# Fitting a two-helix minibinder to an acidic, partly oily surface

How does a small protein hold on to a surface where oily side chains lie right beside carboxylates? The oily groups are best covered, but covering a carboxylate strips away its water, a cost that a hydrogen bond or an opposite charge has to repay. That is our problem on a cytokinin riboside 5'-monophosphate phosphoribohydrolase from Phycisphaerae.

Here is the target: MKSIGVYCASSQNLEPCFHDAAKVIGRELATKNLSLVYGGGCIGLMGEVATVAAEHGGEVVGVITHKLVAHEQANEKCDELIVVDTMQERRTLMMQRSDGFIVLPGGIGTYEEFFEVLVGRQLGDHTKPIGIVNVDGYFDPLLAMLEHGIERNFMRPALRQLMFIDQCPDAVLDYVASGATDQPSPEDILPMHGTGPSPN

And here is our 75-residue starting binder: SREEAEREFAREMFQLLQPYQFFRSQLEKAEAELADSGGGSDSEEIARRIDRLRAHLERARERMMDLIDRYRRAQ

Predicted starting complex, target first:
Amino acid sequence: MKSIGVYCASSQNLEPCFHDAAKVIGRELATKNLSLVYGGGCIGLMGEVATVAAEHGGEVVGVITHKLVAHEQANEKCDELIVVDTMQERRTLMMQRSDGFIVLPGGIGTYEEFFEVLVGRQLGDHTKPIGIVNVDGYFDPLLAMLEHGIERNFMRPALRQLMFIDQCPDAVLDYVASGATDQPSPEDILPMHGTGPSPN
Amino acid sequence: SREEAEREFAREMFQLLQPYQFFRSQLEKAEAELADSGGGSDSEEIARRIDRLRAHLERARERMMDLIDRYRRAQ
């Protein structure tokens, strides 16, 4: 385990608990000598994780698009700043450069990033650990939606094994940093393998 | 309704059990490693990891107890 991808909001002026969680992740990554791989921005929770990691002597790798650089959102203080052409390329490179993933509270872009790494694990494209920092229950509606899909047979129950969820950022980081790789078999996770409930 | 409250309690409890089960499994492994280590610097590192795992388990247990208390008060 050398690097962890962090997905989170670029939003500003959030409740203190969200900012506190971002600071804990930034500090703990540096303390564990793990590189931060992130969206390369300088604002919101995203900028806060990067700033705190750098302040504690941690390595910071940013991945950003030319468009966002042109809008002066780039964190030029990254140890490495990789500039790509599209958001799809940005997500792909973030995944490739990360040995595990942490999802902090965020908006629609954070949800897109989370589902992409989750689907990749479901399909067996990777076996990297995925941790969700459920600060103040922020993700409770999203998790309920996933449970609803499992209950209605749109998703297999083994999907629950692909995510580690805790409210404490340090607990989530310890899980991801452990390199835990409990991967369900394809028969248990993929809908097309016939051990699950009938879709009808 | 009572049925809706029971389903929500079950979901929340299930989410709290996952970190508990993970850290409990990690603690059991670390304790076995300590028993096999024979002493020295390896034992000290394993012991520090055990202490961290025990702290995670205590926090998880506290949250499960808090959830039980909240559910009982809502009844």

Every structure and every change in binding we discuss is computed, with nothing measured at the bench.

On the target, a strand carries Phe164, Ile165 and Asp166, and a neighboring helix supplies Asp170, Ala171, Asp174 and Tyr175. The binder's first helix offers this site mostly uncharged side chains, while its second offers arginines and a histidine. We compare each candidate with the parent sequence, meaning the best design so far.

## F22Y/F23R/R59M

In the binder's first helix, Phe22 rests against the target's Phe164 and Tyr175, and Phe23 against Phe164 and Ala171. Arg59, in the second helix, only grazes the target's Cys168 and Asp170.

It seems from the prediction that this variant binds far less strongly than the parent sequence. No reliable arrangement of the complex emerges, so we have no new contacts to read. Putting a charged arginine on an oily patch is a plausible cause, though the three changes are inseparable here.

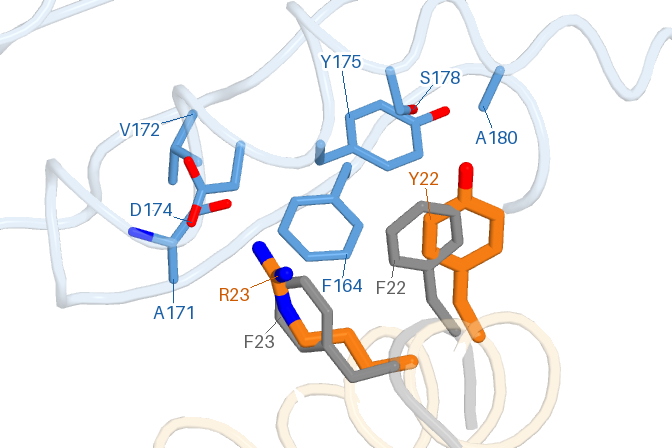
F22Y and F23R are overlaid on the parent's pose near target Phe164, Ala171 and Tyr175, with old side chains gray, new ones orange and target residues blue. The close-ups each come from a single predicted structure, whose polar contacts are dashed; the discussion ignores those that don't recur across predictions.

## R11K/F14H/F22Q

Staying in the first helix, Arg11 brushes the target's Glu147 and Glu151, Phe14 lies against its Arg160, and Phe22 covers its Phe164 and Tyr175.

Our model estimates that these changes sharply diminish binding, and it cannot place the binder with confidence. Two nonpolar rings become more polar groups, which may give up too much oily contact.

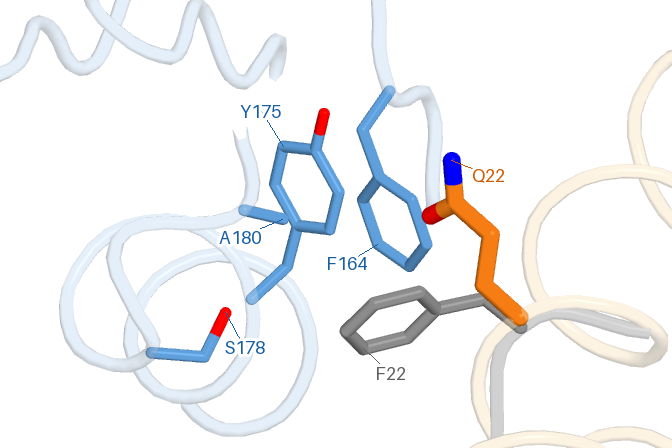
F22Q is overlaid on the parent's pose beside target Phe164 and Tyr175.

## R11N/F22T/F23M

This candidate replaces the binder's lightly engaged Arg11 and both phenylalanines that meet the target's Phe164.

As long as these changes are included, the binder is expected to fall far short of the parent sequence. Its position is uncertain. Threonine is small and methionine flexible, so perhaps together they cannot reproduce the surface of two rings.

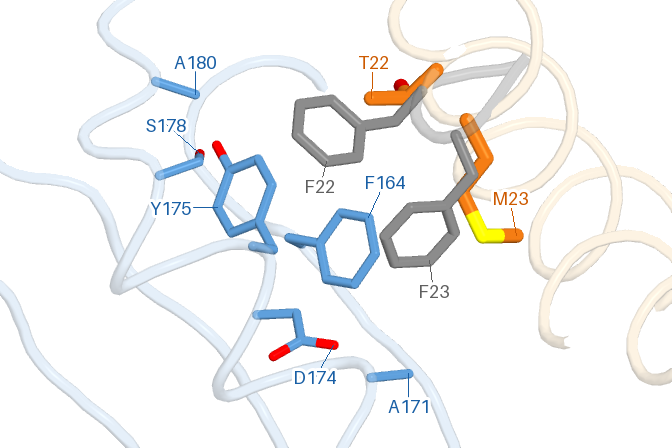
F22T and F23M are overlaid on the parent's pose near target Phe164, Ala171 and Tyr175.

## Q15F/Q18L/F23V

The binder's Gln15 skims the target's Asp140, Leu143 and Ile165. Gln18 touches target Phe164 and hydrogen-bonds to the backbone of Met163, while Phe23 sits on Phe164 and Ala171.

In terms of predicted binding, this is a long step backward, with no dependable docking. Leucine's side chain cannot make the hydrogen bond, and valine has less reach than phenylalanine. Either loss could matter.

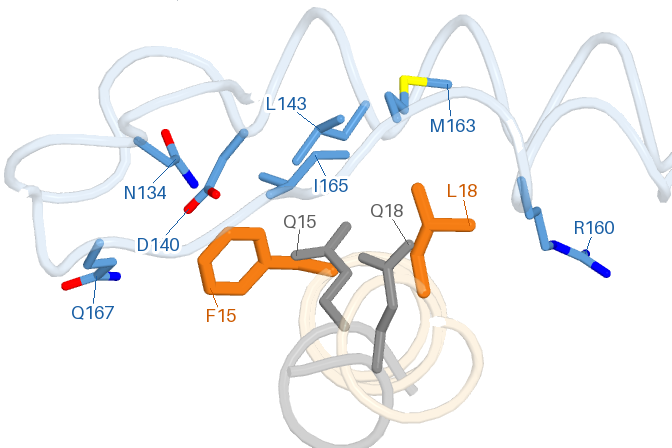
Q15F and Q18L are shown near target Leu143, Met163 and Ile165.

## F23M

Now we change only the binder's Phe23, the ring against target Phe164 and Ala171.

It would seem that F23M leaves predicted affinity much lower, again without a settled pose. This time we can assign the loss to one change. Methionine is nonpolar and similar in size, so the site probably needs the flat, rigid shape of the ring as well. This change could also be enough to explain the earlier candidate that contained it.

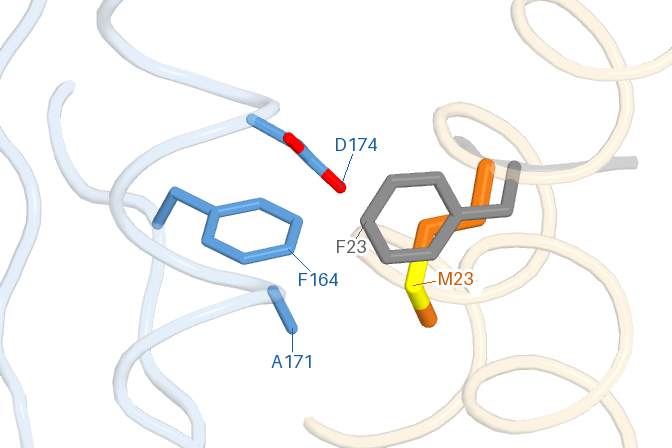
F23M is shown beside target Phe164, Ala171 and Asp174.

## Q15L/F22I/R59N

Here two marginal contacts, the binder's Gln15 and Arg59, change along with Phe22, which leans on target Phe164 and Tyr175.

With these changes in place, predicted binding is about the same as for the parent sequence, which we keep. Ile22 still meets both target rings, Leu15 settles against target Leu143, and Asn59 makes no lasting contact. Position 22 apparently need not be aromatic, at least in this company, although gains and losses could be canceling.

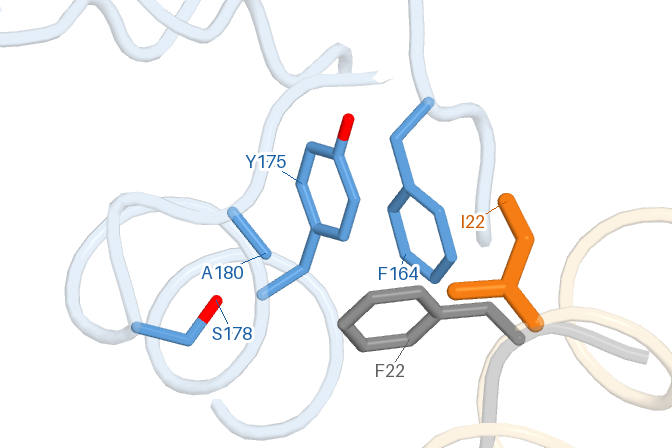
F22I is shown beside target Phe164 and Tyr175.

## P19S

The binder's Pro19 sits within the first helix, pressed against the target's Phe164 and Asp166.

The computed result is that P19S binds far more strongly, and it becomes the parent sequence. Ser19 keeps the Phe164 contact and adds a hydrogen bond to Asp166. Elsewhere, binder Arg11 now reaches target Leu143, Gln15 rests on Ile165, and Phe23 extends to Asp174.

Why might so small a change do so much? Proline has no donor to offer a carboxylate, and it lacks the backbone NH that a helix normally uses. Serine supplies both, so it probably satisfies Asp166 while letting the helix seat more closely.

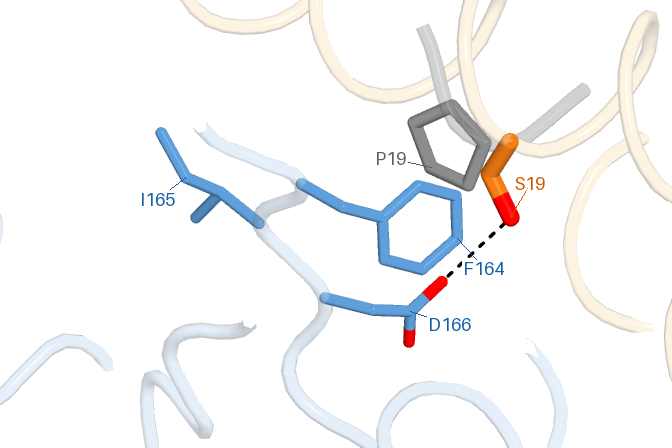
P19S is shown beside target Phe164, Ile165 and Asp166.

## F14D/F23Y/R52K

In the new parent, Phe14 lies on target Arg160, and Phe23 on Phe164, Ala171 and Asp174. The binder's Arg52, in the second helix, forms salt bridges with target Glu28 and Asp174, close to the like-charged Lys32.

Our model estimates a steep drop in binding and finds no convincing pose. Tyrosine's hydroxyl may crowd position 23, aspartate offers little nonpolar surface, and lysine may bridge two carboxylates less well than arginine. We cannot tell which dominates.

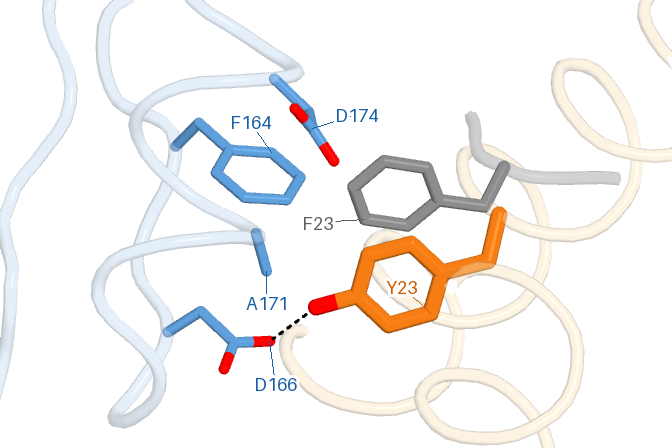
F23Y is shown near target Phe164, Asp166, Ala171 and Asp174.

## R7K

Near the start of the first helix, the binder's Arg7 makes only glancing contact with target Glu151.

With R7K included, the binder is predicted to track the parent sequence closely, and the change is not carried forward. Lys7 does form a salt bridge with Glu151. An ion pair at the rim competes with water, which may be why it adds nothing evident.

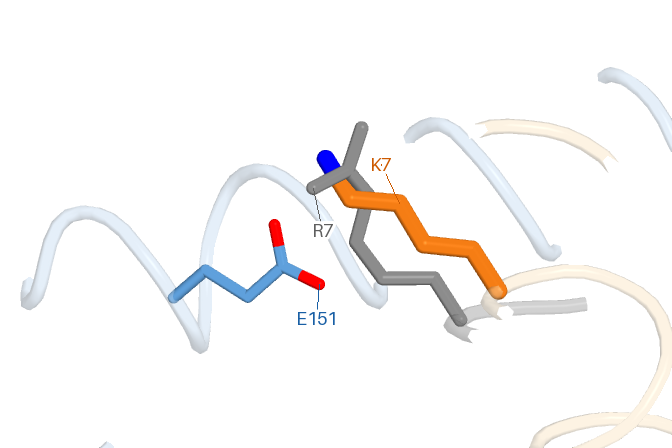
R7K is shown beside target Glu151.

## Q15P/F22G/R52H

The binder's Gln15 now rests on target Ile165, Phe22 covers Phe164 and Tyr175, and Arg52 links Glu28 and Asp174.

In terms of modelled binding, this is a major setback, and the docking is unresolved. Proline and glycine both tend to destabilize helices, glycine leaves no side chain to cover the target's rings, and histidine is mostly uncharged. Any of these could contribute.

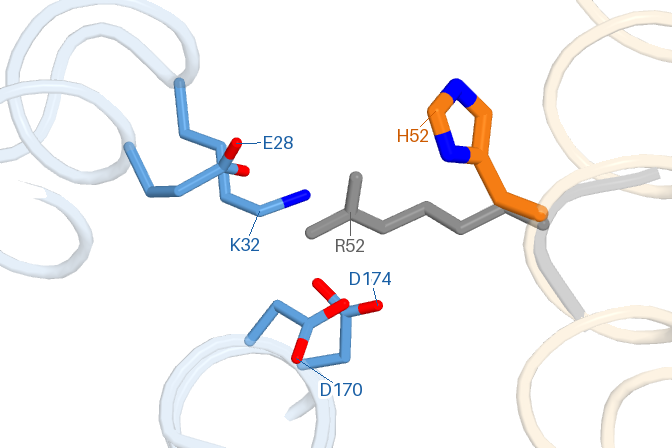
R52H is overlaid on the parent's pose near target Glu28, Lys32 and Asp174.

## R11M/H56Y/R59Y

In this parent, Arg11 lies along target Leu143 and Glu147. Binder His56 touches target Asp170 and Ala171 and hydrogen-bonds to Asp174, while Arg59 now contacts Cys168 and pairs with Asp170.

It would seem that these changes leave computed affinity far lower, with no trustworthy pose. Removing two positive charges and adding bulky rings probably suits this acidic surface poorly.

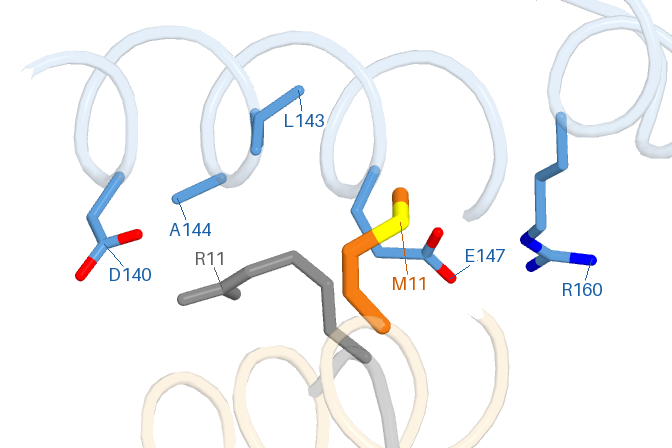
R11M is shown near target Leu143, Ala144 and Glu147.

## F22L/H56F/R59Q

We return to the binder's Phe22, on the target's aromatic pair, and to His56 and Arg59, the partners of target Asp174 and Asp170.

With these changes in place, binding is predicted to be much weaker, and the binder finds no clear seat. Isoleucine was tolerated at 22 earlier, so I would hesitate to blame leucine. Losing both polar interactions with the aspartates is a likelier explanation, though untested on its own.

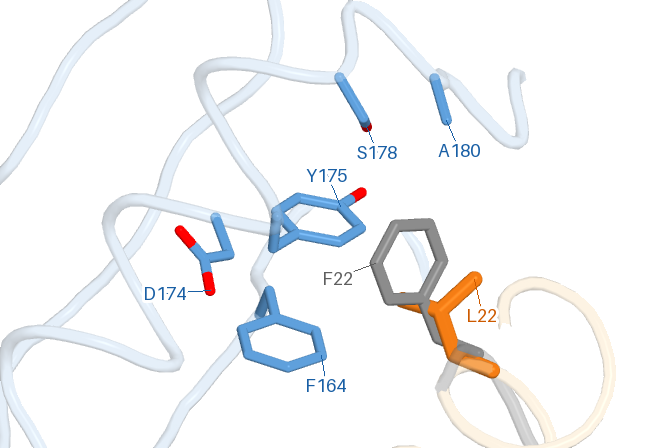
F22L is overlaid on the parent's pose beside target Phe164 and Tyr175.

## R11F/S19D/R52Y

The binder's Arg11 contacts target Leu143 and Glu147, Ser19 hydrogen-bonds to Asp166, and Arg52 pairs with Glu28 and Asp174.

It seems that this variant binds far less strongly in the prediction, which yields no firm complex. Aspartate at 19 would put a negative charge beside the target's Asp166 just as two arginines disappear. Repulsion is a reasonable suspect.

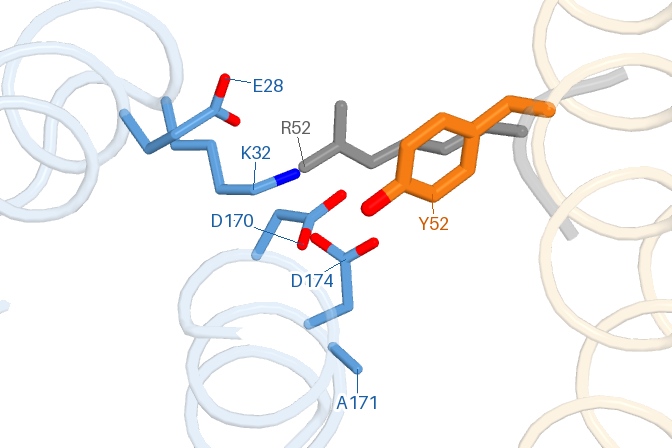
R52Y is overlaid on the parent's pose near target Glu28, Lys32 and Asp174.

## R11K/F22Y/R59E

Again we alter the binder's Arg11, along target Leu143 and Glu147, and Phe22, on Phe164 and Tyr175. With them goes Arg59, the partner of target Asp170.

Our model estimates a large loss of binding and leaves the pose in doubt. Glutamate at 59 could turn attraction to Asp170 into repulsion. R11K and F22Y have each appeared in another poor candidate, however, so we cannot clear them.

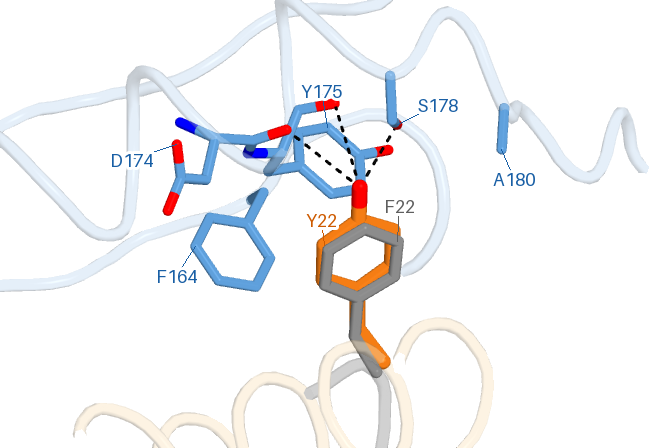
F22Y is shown beside target Phe164, Asp174 and Tyr175.

## F14M/Q18R/L53N

The binder's Phe14 lies against target Arg160, and Gln18 touches Phe164 while hydrogen-bonding to the backbone of Met163. Leu53, in the second helix, has no consistent contact with the target.

As long as these changes are included, the binder is expected to outbind the parent sequence, so we adopt all three. Met14 preserves the Arg160 contact. Arg18 hydrogen-bonds to the backbones of both Arg160 and Met163, though it no longer lies against Phe164. Asn53 stays out of the interface. Arginine's reach and multiple donors offer an appealing explanation, but no candidate isolates it.

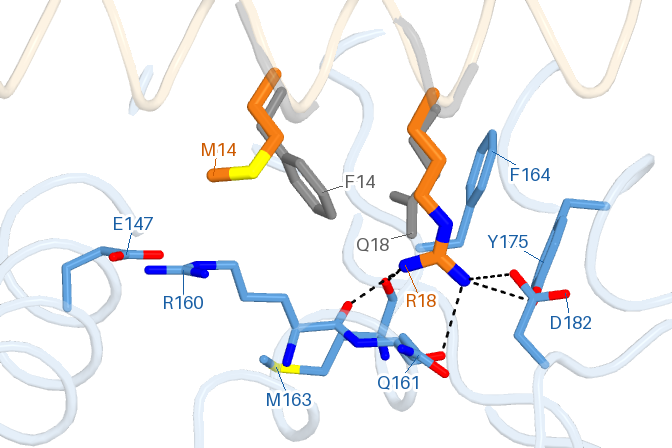
Q18R and F14M are shown near target Arg160, Met163 and Phe164.

## What this target asks of a binder

The best design overall carries F14M/Q18R/P19S/L53N. It is predicted to bind far more strongly than the start, with a confidently modelled interface.

Its sequence is: SREEAEREFAREMMQLLRSYQFFRSQLEKAEAELADSGGGSDSEEIARRIDRNRAHLERARERMMDLIDRYRRAQ

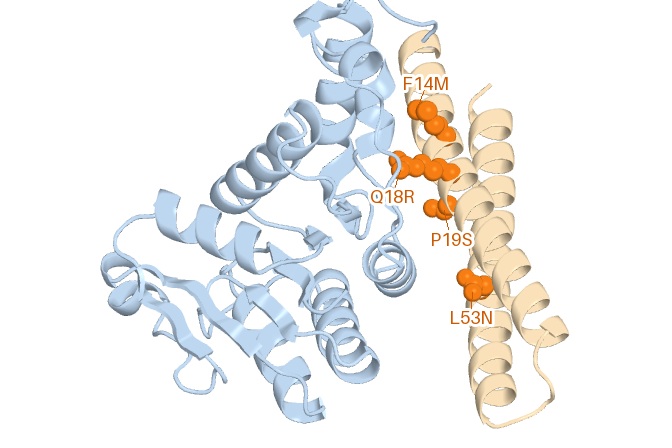
The whole final complex shows the target in pale blue and the binder in pale orange, with side chains that differ from the start as orange spheres.

The predictions favor a nonpolar center over the target's Phe164. Keep phenylalanine at binder position 23, where even methionine is costly, and a sizable hydrophobic residue at 22, where phenylalanine serves and isoleucine may too. At 19 they favor serine, a small donor for target Asp166. These lessons at 19 and 23 are the firmest, because single changes support them.

Around that center, the favored design has methionine at 14 against target Arg160 and arginine at 18 reaching the target's backbone, with Arg11 and Gln15 resting on target Leu143 and Ile165. Its second helix answers the target's carboxylates: Arg52 meets Glu28 and Asp174, His56 meets Asp174, Arg59 meets Asp170, and Arg63 meets Asp166.

With the caution that grouped changes demand, the predictions argue against acidic residues facing those carboxylates, against stripping away their partners, and against proline or glycine in the first helix's binding face. They favor covering the target's oily patch with a well-fitting shape and giving the charges around it something to bond to.